# Antibody Fv changes against a Trichinella transposon Pol polyprotein

The target sequence came from a retrovirus-related Pol polyprotein of a Trichinella transposon: MAAVYPLQRVGMDILGPLEKTPSGNRYVLVLTDYFTKWTAAFPLANMEASTVAKVLVEKYIAYFGAPDYLHSDQGRSFEASVVLEMCRLFGIKKT

The starting Fv was: VH: EVQLQQSGPVLVKPGASVKISCKASGYTFTSNNMHWVRQSNGKSLEWIGRINPSDGRTSYKHNFKDKASLTVDKSSSTAYMELHSLTSEDSAVYYCARHSSSYWGQGTTLTVSS VL: QAVVTQESALTTSPGETVTLTCRSSTGAVADRYVANWVQEKPDHLFTGLIAGTSSRYPGVPARFSGSLIGDKAALTITGAQTEDEAIYFCALFTAFHAVFGGGTKLTVL

In silico complex, binder last:
């Protein structure tokens, strides 16, 4: 199903490893809204789900809002791990 | 060291299908997506699509959605692109490229001639 | 959909700084894309240089740098060398897809 409104579907992709930045980052988190095509990029220190979830919440969701669906090229188990870490950050118990 | 070895050049008639391979070595095959790109007339590059080798998820540029089919064989660390209903406009050099890296395959020349 | 535009050709000399640009028809690169840069040398030798708009792949010479200049992505070669004579493509990509520019032929005389 194609996205028909903003924040319905957001894709994420991770680039790296790249040359380490002065801040110690070797990866880039790329987030694209499937409807608006707006793309944002954020530095990451590593590819761990907890690191990704923290950046996603603090740098993306805080400004744009939470998406209905999150899709990753890293696969469904990684998607689930990121969602679980987001729930932990929000204090939400998963049923 | 990382290496992407593609299958050899192919000459076919219009209407045929072909399958191009890209064998990966020197890294964990399932750790990176594989992209496919073509170069027509020695200049223009077109992104065709990508595949996640761990679960087979694909994404295609819209105009290639019905032209290309991407698959992988994890046991042989090989990515495949099948091209359908070929015309002379599909004559190009086709490349595999590992996601987020400097590594590209050597290219596979496809010639579609009547 | 997007048309990605690069200079068709540029000429520089050894030791000079040259900047290649990459523009999208759909708006500012920073808002819609992340830029990658790829070098093509003779006999179809493709090598990735820059990903994430500004980060070098490991092993890429430090004279290559990526940046944003206004609405465009840019590749700067600081202190060009004769072996940098090549075709340079930008690829503007999202989390879902990529679009290539037409390539810039860089001549180093």
């Amino acid at each position: 199903m194609a996205a028909v409104y903003p924040l319905q579907r957001v894709g994420m992709d991770i680039l790296g490893p790249l040359e380490k930045t002065p801040s110690g980052n070797r990866y880039v988190l790329v987030l694209t809204d499937y409807f608006t095509k707006w793309t944002a990029a954020f530095p990451l220190a590593n590819m761990e789900a907890s690191t990704v979830a923290k950046v996603l919440v603090e740098k993306y969701i805080a400004y744009f809002g939470a998406p209905d669906y999150l899709h990753s090229d890293q696969g469904r188990s990684f998607e689930a791990s990121v969602v679980l870490e987001m729930c932990r950050l929000f204090g939400i118990k998963k049923t | 060291e990382v290496q992407l070895q593609q299958s050899g050049p192919v000459l076919v008639k219009p209407g045929a299908s072909v399958k191009i391979s890209c064998k990966a070595s020197g890294y964990t095959f399932t750790s990176n997506n594989m992209h496919w790109v073509r170069q027509s007339n020695g200049k223009s590059l077109e992104w065709i699509g990508r595949i996640n080798p761990s679960d087979g998820r694909t994404s295609y540029k819209h105009n290639f959605k019905d032209k290309a089919s991407l698959t992988v064989d994890k046991s042989s660390s090989t990515a495949y692109m099948e091209l359908h209903s070929l015309t002379s406009e599909d004559s190009a050099v086709y490349y595999c490229a590992r996601h987020s890296s400097s590594y590209w395959g050597q290219g596979t020349t496809l010639t579609v001639s009547s | 959909q997007a048309v990605v535009t690069q200079e068709s050709a540029l000429t520089t000399s050894p030791g000079e700084t040259v900047t290649l640009t990459c523009r999208s028809s759909t708006g500012a690169v920073a808002d819609r894309y992340v830029a990658n840069w790829v070098q093509e040398k003779p006999d179809h030798l493709f090598t990735g240089l820059i990903a994430g708009t500004s980060s070098r792949y490991p092993g890429v010479p430090a004279r290559f740098s990526g940046s944003l200049i206004g609405d465009k992505a840019a590749l700067t070669i600081t202190g060009a060398q004769t072996e940098d004579e090549a075709i340079y493509f930008c690829a503007l990509f999202t989390a879902f897809h990529a679009v290539f520019g037409g390539g810039t032929k860089l001549t180093v005389l």

The site spanned target strands and loops, with hydrophobic residues (Leu15, Leu18, Val30, Trp38) alongside acidic ones (Asp13, Glu19, Asp73). Numbering is sequential along each chain. All structures and binding outcomes here were predicted, not measured. Each mutant was made from the template, the best design up to that point.

## Heavy-chain p.Asn32Ser, light-chain p.Arg32Gly

Calculations indicated that this pair strongly disfavored complex formation. Heavy-chain Asn32 had lacked steady contacts, while the light-chain Arg32 backbone had hydrogen-bonded to target Thr39. Glycine may have loosened that loop, but the mutant could not be placed reliably.

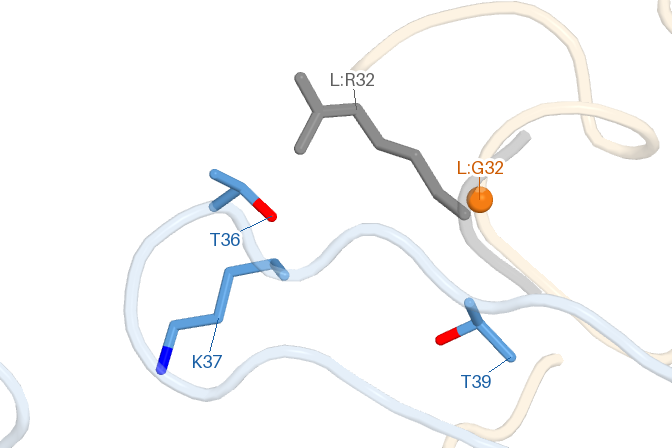
Light-chain p.Arg32Gly (old side chain gray, new orange) is shown with target Thr36, Lys37 and Thr39 (blue). Only one of the repeated predictions is pictured each time, with dashes for its possible hydrogen bonds; a bond that most other predictions lack is treated as absent in the text.

## Heavy-chain p.Ser100Val, light-chain p.Ser55Val

Under these changes, predicted binding was far worse. Heavy-chain Ser100 had touched target Leu15 and hydrogen-bonded to the Gly16 backbone; light-chain Ser55 had rested against target Leu18. Either valine might have crowded its neighbors, though no dependable structure emerged.

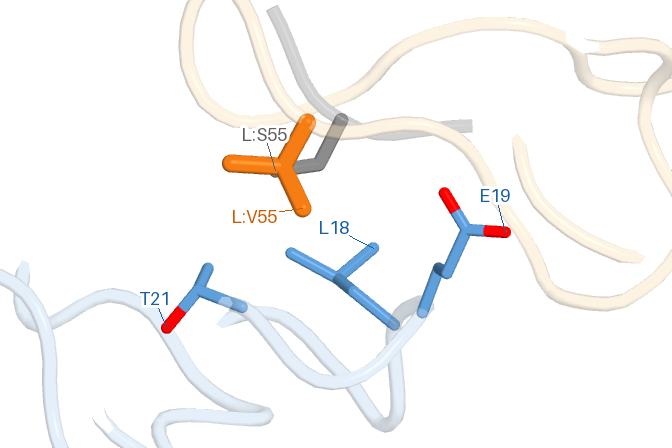
Light-chain p.Ser55Val is shown with target Leu18, Glu19 and Thr21.

## Heavy-chain p.His99Ile

Checked in silico, this change looked like a large downgrade. Histidine had hydrogen-bonded to target Asp13 and the Ile14 backbone. The mutant's placement was uncertain, but isoleucine, which branches close to the backbone, may have fitted the loop poorly.

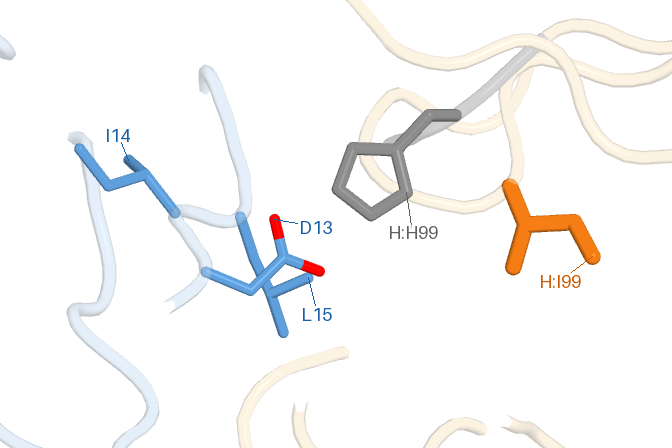
Heavy-chain p.His99Ile is shown with target Asp13, Ile14 and Leu15.

## Light-chain p.Arg32Phe

Modelling suggested that this change enhanced recognition. Phenylalanine kept the backbone hydrogen bond to target Thr39 and added packing against Lys37 and Trp38, whose aliphatic stem and aromatic ring plausibly suited it. This mutant became the template.

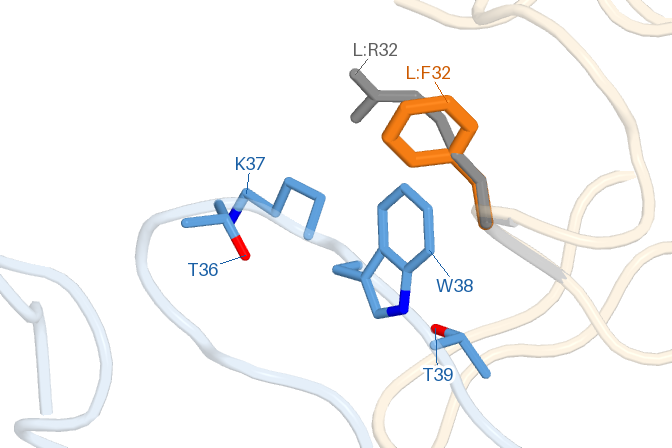
Light-chain p.Arg32Phe is shown with target Lys37, Trp38 and Thr39.

## Light-chain p.Thr94Leu

This mutant was predicted to bind far worse than the template. Threonine had nestled against target Thr32. Leucine, larger and lacking a hydroxyl, gave no trustworthy complex and perhaps did not fit.

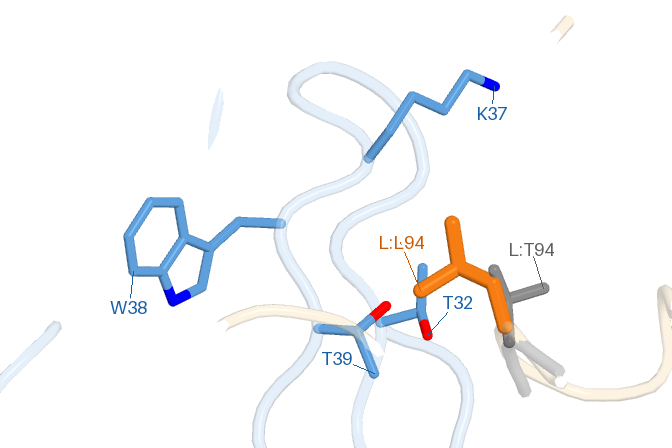
Light-chain p.Thr94Leu is overlaid on the template's pose, with target Thr32, Lys37 and Trp38.

## Light-chain p.Phe32Trp

Calculations indicated that tryptophan here disfavored complex formation. Like phenylalanine, it lay against target Lys37 and Trp38 and kept the backbone bond to Thr39, so the contacts did not explain the decline. Phenylalanine stayed.

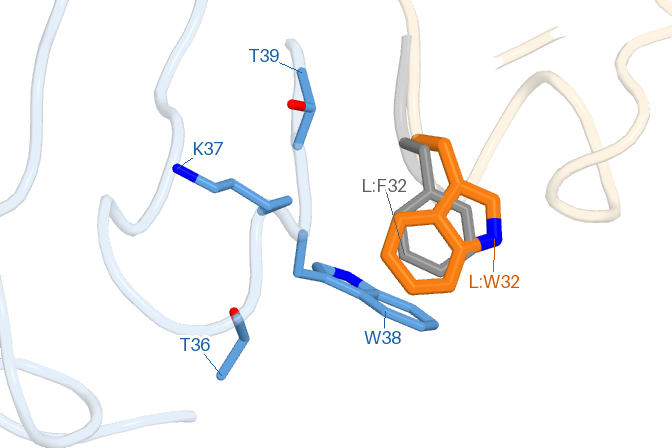
Light-chain p.Phe32Trp is shown with target Lys37, Trp38 and Thr39.

## Heavy-chain p.Arg57Gly, light-chain p.Ser55Lys

With this pair, computed binding was far worse. Heavy-chain Arg57 had formed a salt bridge with target Glu79 and hydrogen bonds to His71 and the Ser72 backbone. Removing it, or putting a charge where light-chain Ser55 met target Leu18, could explain why no convincing complex emerged.

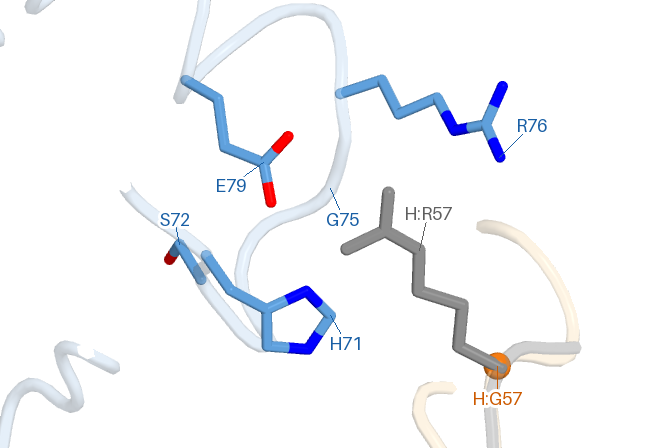
Heavy-chain p.Arg57Gly is overlaid on the template's pose, with target His71, Ser72 and Glu79.

## Heavy-chain p.Arg50Leu, light-chain p.Tyr57Leu

In silico, these changes were a major downgrade. Heavy-chain Arg50 had made a salt bridge with target Asp73, and light-chain Tyr57 had leaned on target Leu18. The new contacts were uncertain, but leucine offers neither a charge nor a ring, and either loss could have mattered.

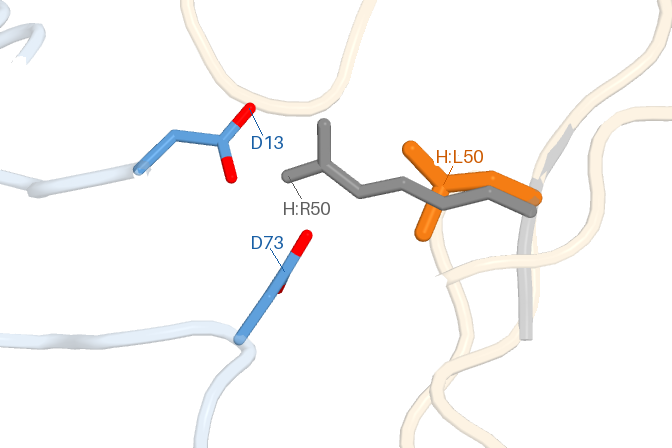
Heavy-chain p.Arg50Leu is overlaid on the template's pose, with target Asp13 and Asp73.

## Heavy-chain p.Asp55Asn

Modelling suggested that this change left recognition about the same. Aspartate had grazed target Gly75 and Arg76, and asparagine only brushed Asp73, Gln74 and Gly75. A new salt bridge between heavy-chain Arg50 and target Asp13 brought no evident benefit, and the template stood.

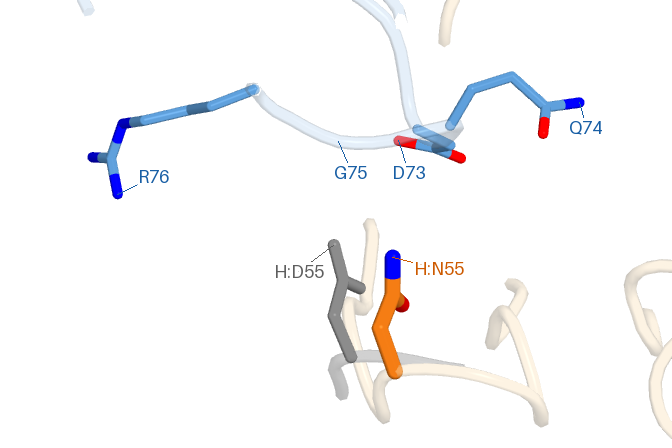
Heavy-chain p.Asp55Asn is shown with target Asp73, Gln74, Gly75 and Arg76.

## Heavy-chain p.Asp55Asn and p.His99Leu

This mutant was predicted to bind better than the template, and both changes were carried forward. Neither new residue contacted the target steadily, and the histidine's hydrogen bonds disappeared. Heavy-chain Arg50, Asn52 and Arg57 also lost contacts around target Ser72 and Asp73, while heavy-chain Ser100 gained a backbone-to-backbone bond with target Gly16.

Since p.Asp55Asn alone had been neutral, leucine probably drove the gain, alone or with it. Branching farther out than isoleucine, it may have let the loop settle better.

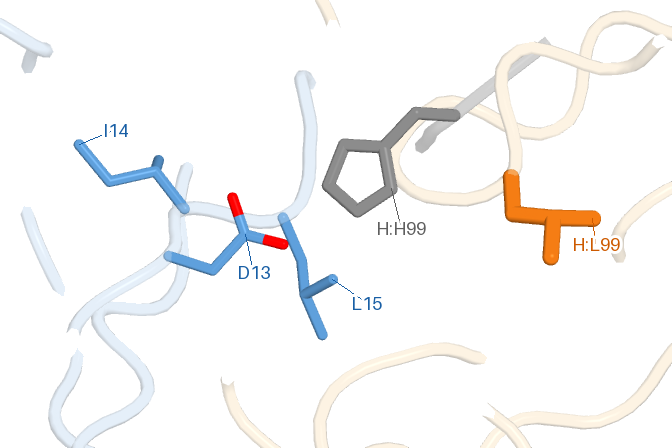
Heavy-chain p.His99Leu is shown with target Asp13, Ile14 and Leu15.

## Light-chain p.Thr94Leu on the updated template

Calculations indicated that this change again strongly disfavored complex formation. Threonine had still sat against target Thr32, and leucine again left the complex ill-defined, suggesting a local constraint.

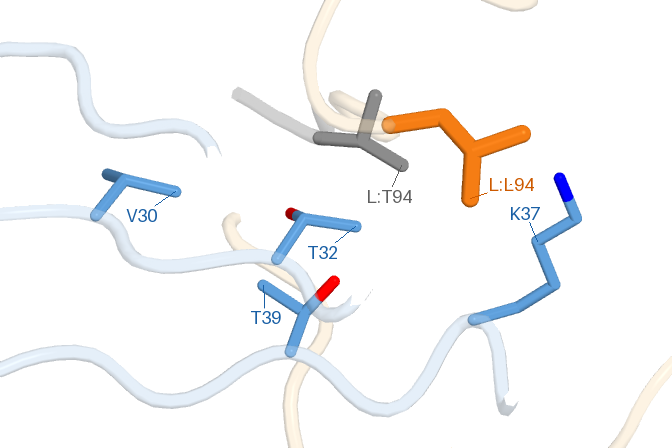
Light-chain p.Thr94Leu is overlaid on the template's pose, with target Val30, Thr32 and Thr39.

## Heavy-chain p.Ser100Gly

With glycine here, predicted binding was far worse. The backbone bond to target Gly16 survived, but packing against Leu15 vanished. Serine probably filled a small space and restrained the loop.

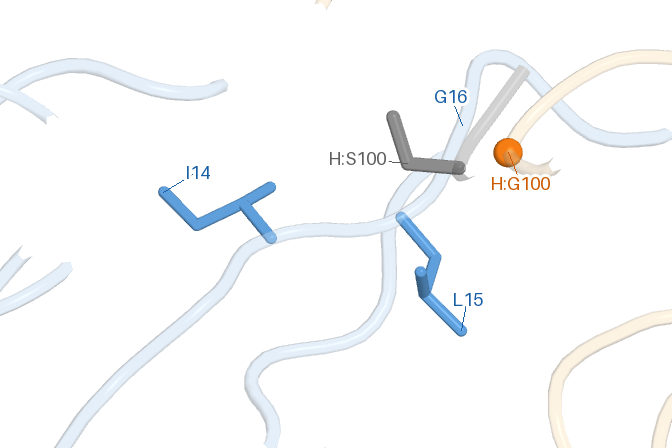
Heavy-chain p.Ser100Gly is shown with target Ile14, Leu15 and Gly16.

## Light-chain p.Asn36Asp and p.Tyr57His

Checked computationally, this pair looked like a steep downgrade. Light-chain Asn36 had skimmed target Leu15, and light-chain Tyr57 had contacted target Leu18. A charge or a more polar ring may have suited those leucines poorly, though the mutant's arrangement was unresolved.

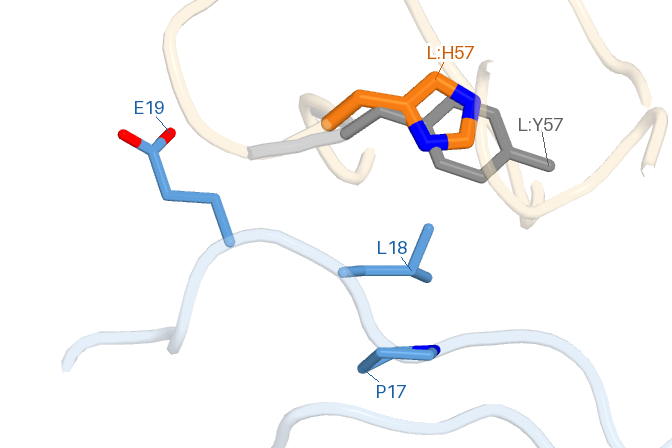
Light-chain p.Tyr57His is shown with target Pro17, Leu18 and Glu19.

## Heavy-chain p.Ser54Ile, light-chain p.Gly52Arg

Modelling suggested that these changes severely hindered recognition. Heavy-chain Ser54 had just reached target Gly75, and light-chain Gly52 had grazed target Leu15 and Val28. No reliable structure resulted; either position may have lacked room for more bulk.

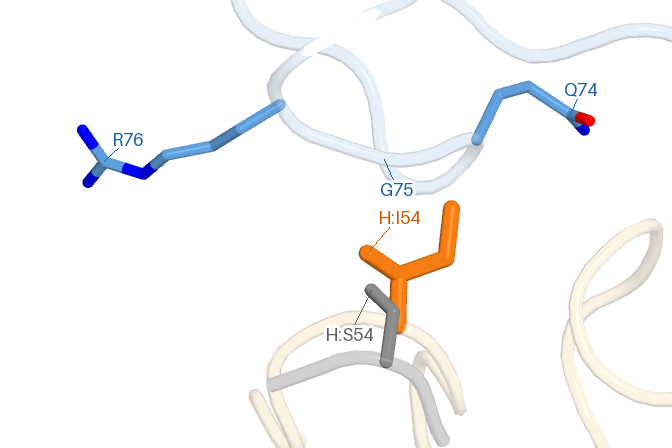
Heavy-chain p.Ser54Ile is overlaid on the template's pose, with target Gln74, Gly75 and Arg76.

## Light-chain p.Val34Tyr

This mutant was predicted to be a far worse binder than the template. Valine had made a hydrophobic contact with target Val30. Tyrosine was probably too large, though its own contacts could not be assigned.

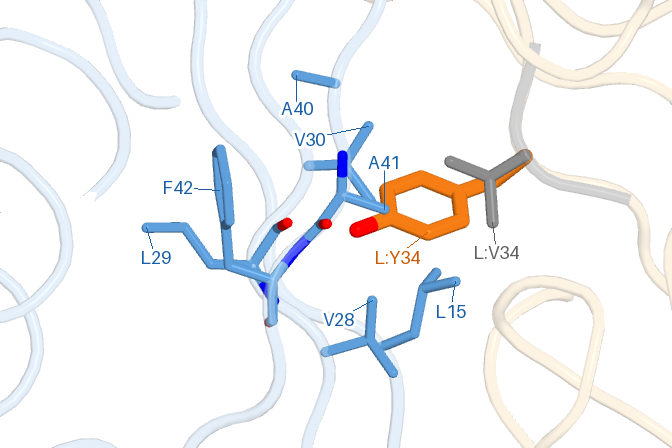
Light-chain p.Val34Tyr is overlaid on the template's pose, with target Leu15, Val28, Val30 and Ala41.

## Heavy-chain p.Arg50Glu

Calculations indicated that this charge reversal strongly disfavored complex formation. Arginine had paired with target Asp73, which glutamate would be expected to repel, and no credible complex emerged.

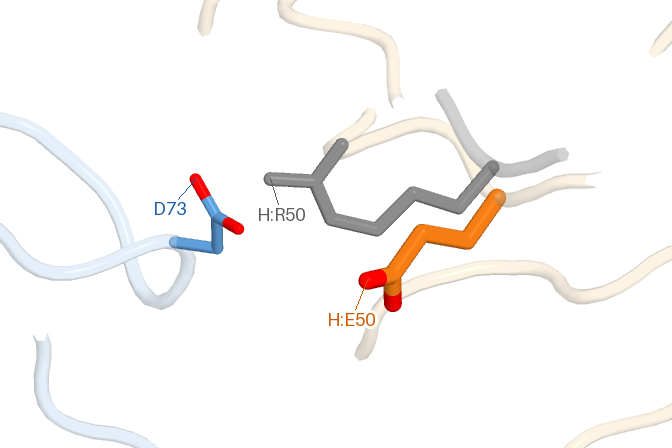
Heavy-chain p.Arg50Glu is overlaid on the template's pose, with target Asp73.

## Heavy-chain p.Asn33Pro, light-chain p.Phe93Arg

Under these changes, predicted binding was better, and both were kept. Heavy-chain Pro33 rested against target Asp73, as asparagine had. At light-chain position 93, packing against target Leu15 gave way to a salt bridge with Asp13.

Heavy-chain Ser100 also gained a hydrogen bond to target Asp13, and heavy-chain Asn52 engaged target Ser72 and Asp73, while light-chain Phe96 lost contact with target Thr32. Charge pairing or a loop stiffened by proline could have helped, but neither change was tested alone.

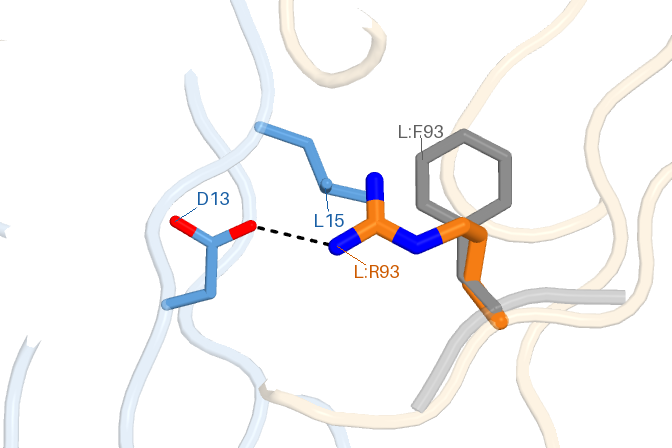
Light-chain p.Phe93Arg is shown with target Asp13 and Leu15.

## The final design

The best design combined heavy-chain p.Asn33Pro, p.Asp55Asn and p.His99Leu with light-chain p.Arg32Phe and p.Phe93Arg. It was predicted to bind far better than the starting Fv, with a confidently modelled interface.

Its sequence was: VH: EVQLQQSGPVLVKPGASVKISCKASGYTFTSNPMHWVRQSNGKSLEWIGRINPSNGRTSYKHNFKDKASLTVDKSSSTAYMELHSLTSEDSAVYYCARLSSSYWGQGTTLTVSS VL: QAVVTQESALTTSPGETVTLTCRSSTGAVADFYVANWVQEKPDHLFTGLIAGTSSRYPGVPARFSGSLIGDKAALTITGAQTEDEAIYFCALRTAFHAVFGGGTKLTVL

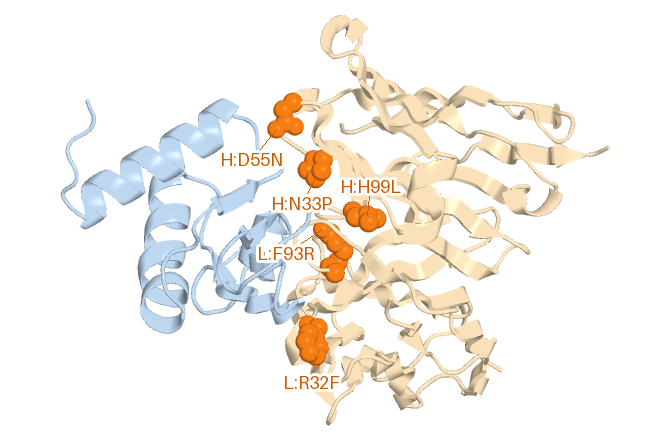
The final complex is shown with the target pale blue, the binder pale orange and the changed side chains as orange spheres.

## What this target wants from a binder

The predictions favored arginines facing the target's acids: heavy-chain Arg50 at Asp73, light-chain Arg93 at Asp13 and light-chain Arg56 at Glu19. Backbone hydrogen bonds tied heavy-chain Ser100 to target Gly16, and light-chain Asp31 and Phe32 to target Thr39.

Packing appeared to depend on size. The preferred light chain had phenylalanine rather than arginine or tryptophan at 32, compact valine at 34 and threonine at 94. Its Ala51, Ser55, Tyr57 and Pro58 surrounded target Leu18, and its residues 94–97 covered the patch around target Thr32 and Tyr34. The preferred heavy chain had a small serine at 100 and leucine at 99, the latter apparently acting indirectly.

The predictions argued against an acid at heavy-chain 50, isoleucine at heavy-chain 99, glycine at heavy-chain 100 and extra bulk at light-chain 34 or 94. They also discouraged altering the light-chain residues around target Leu18, although that evidence came only from double mutants.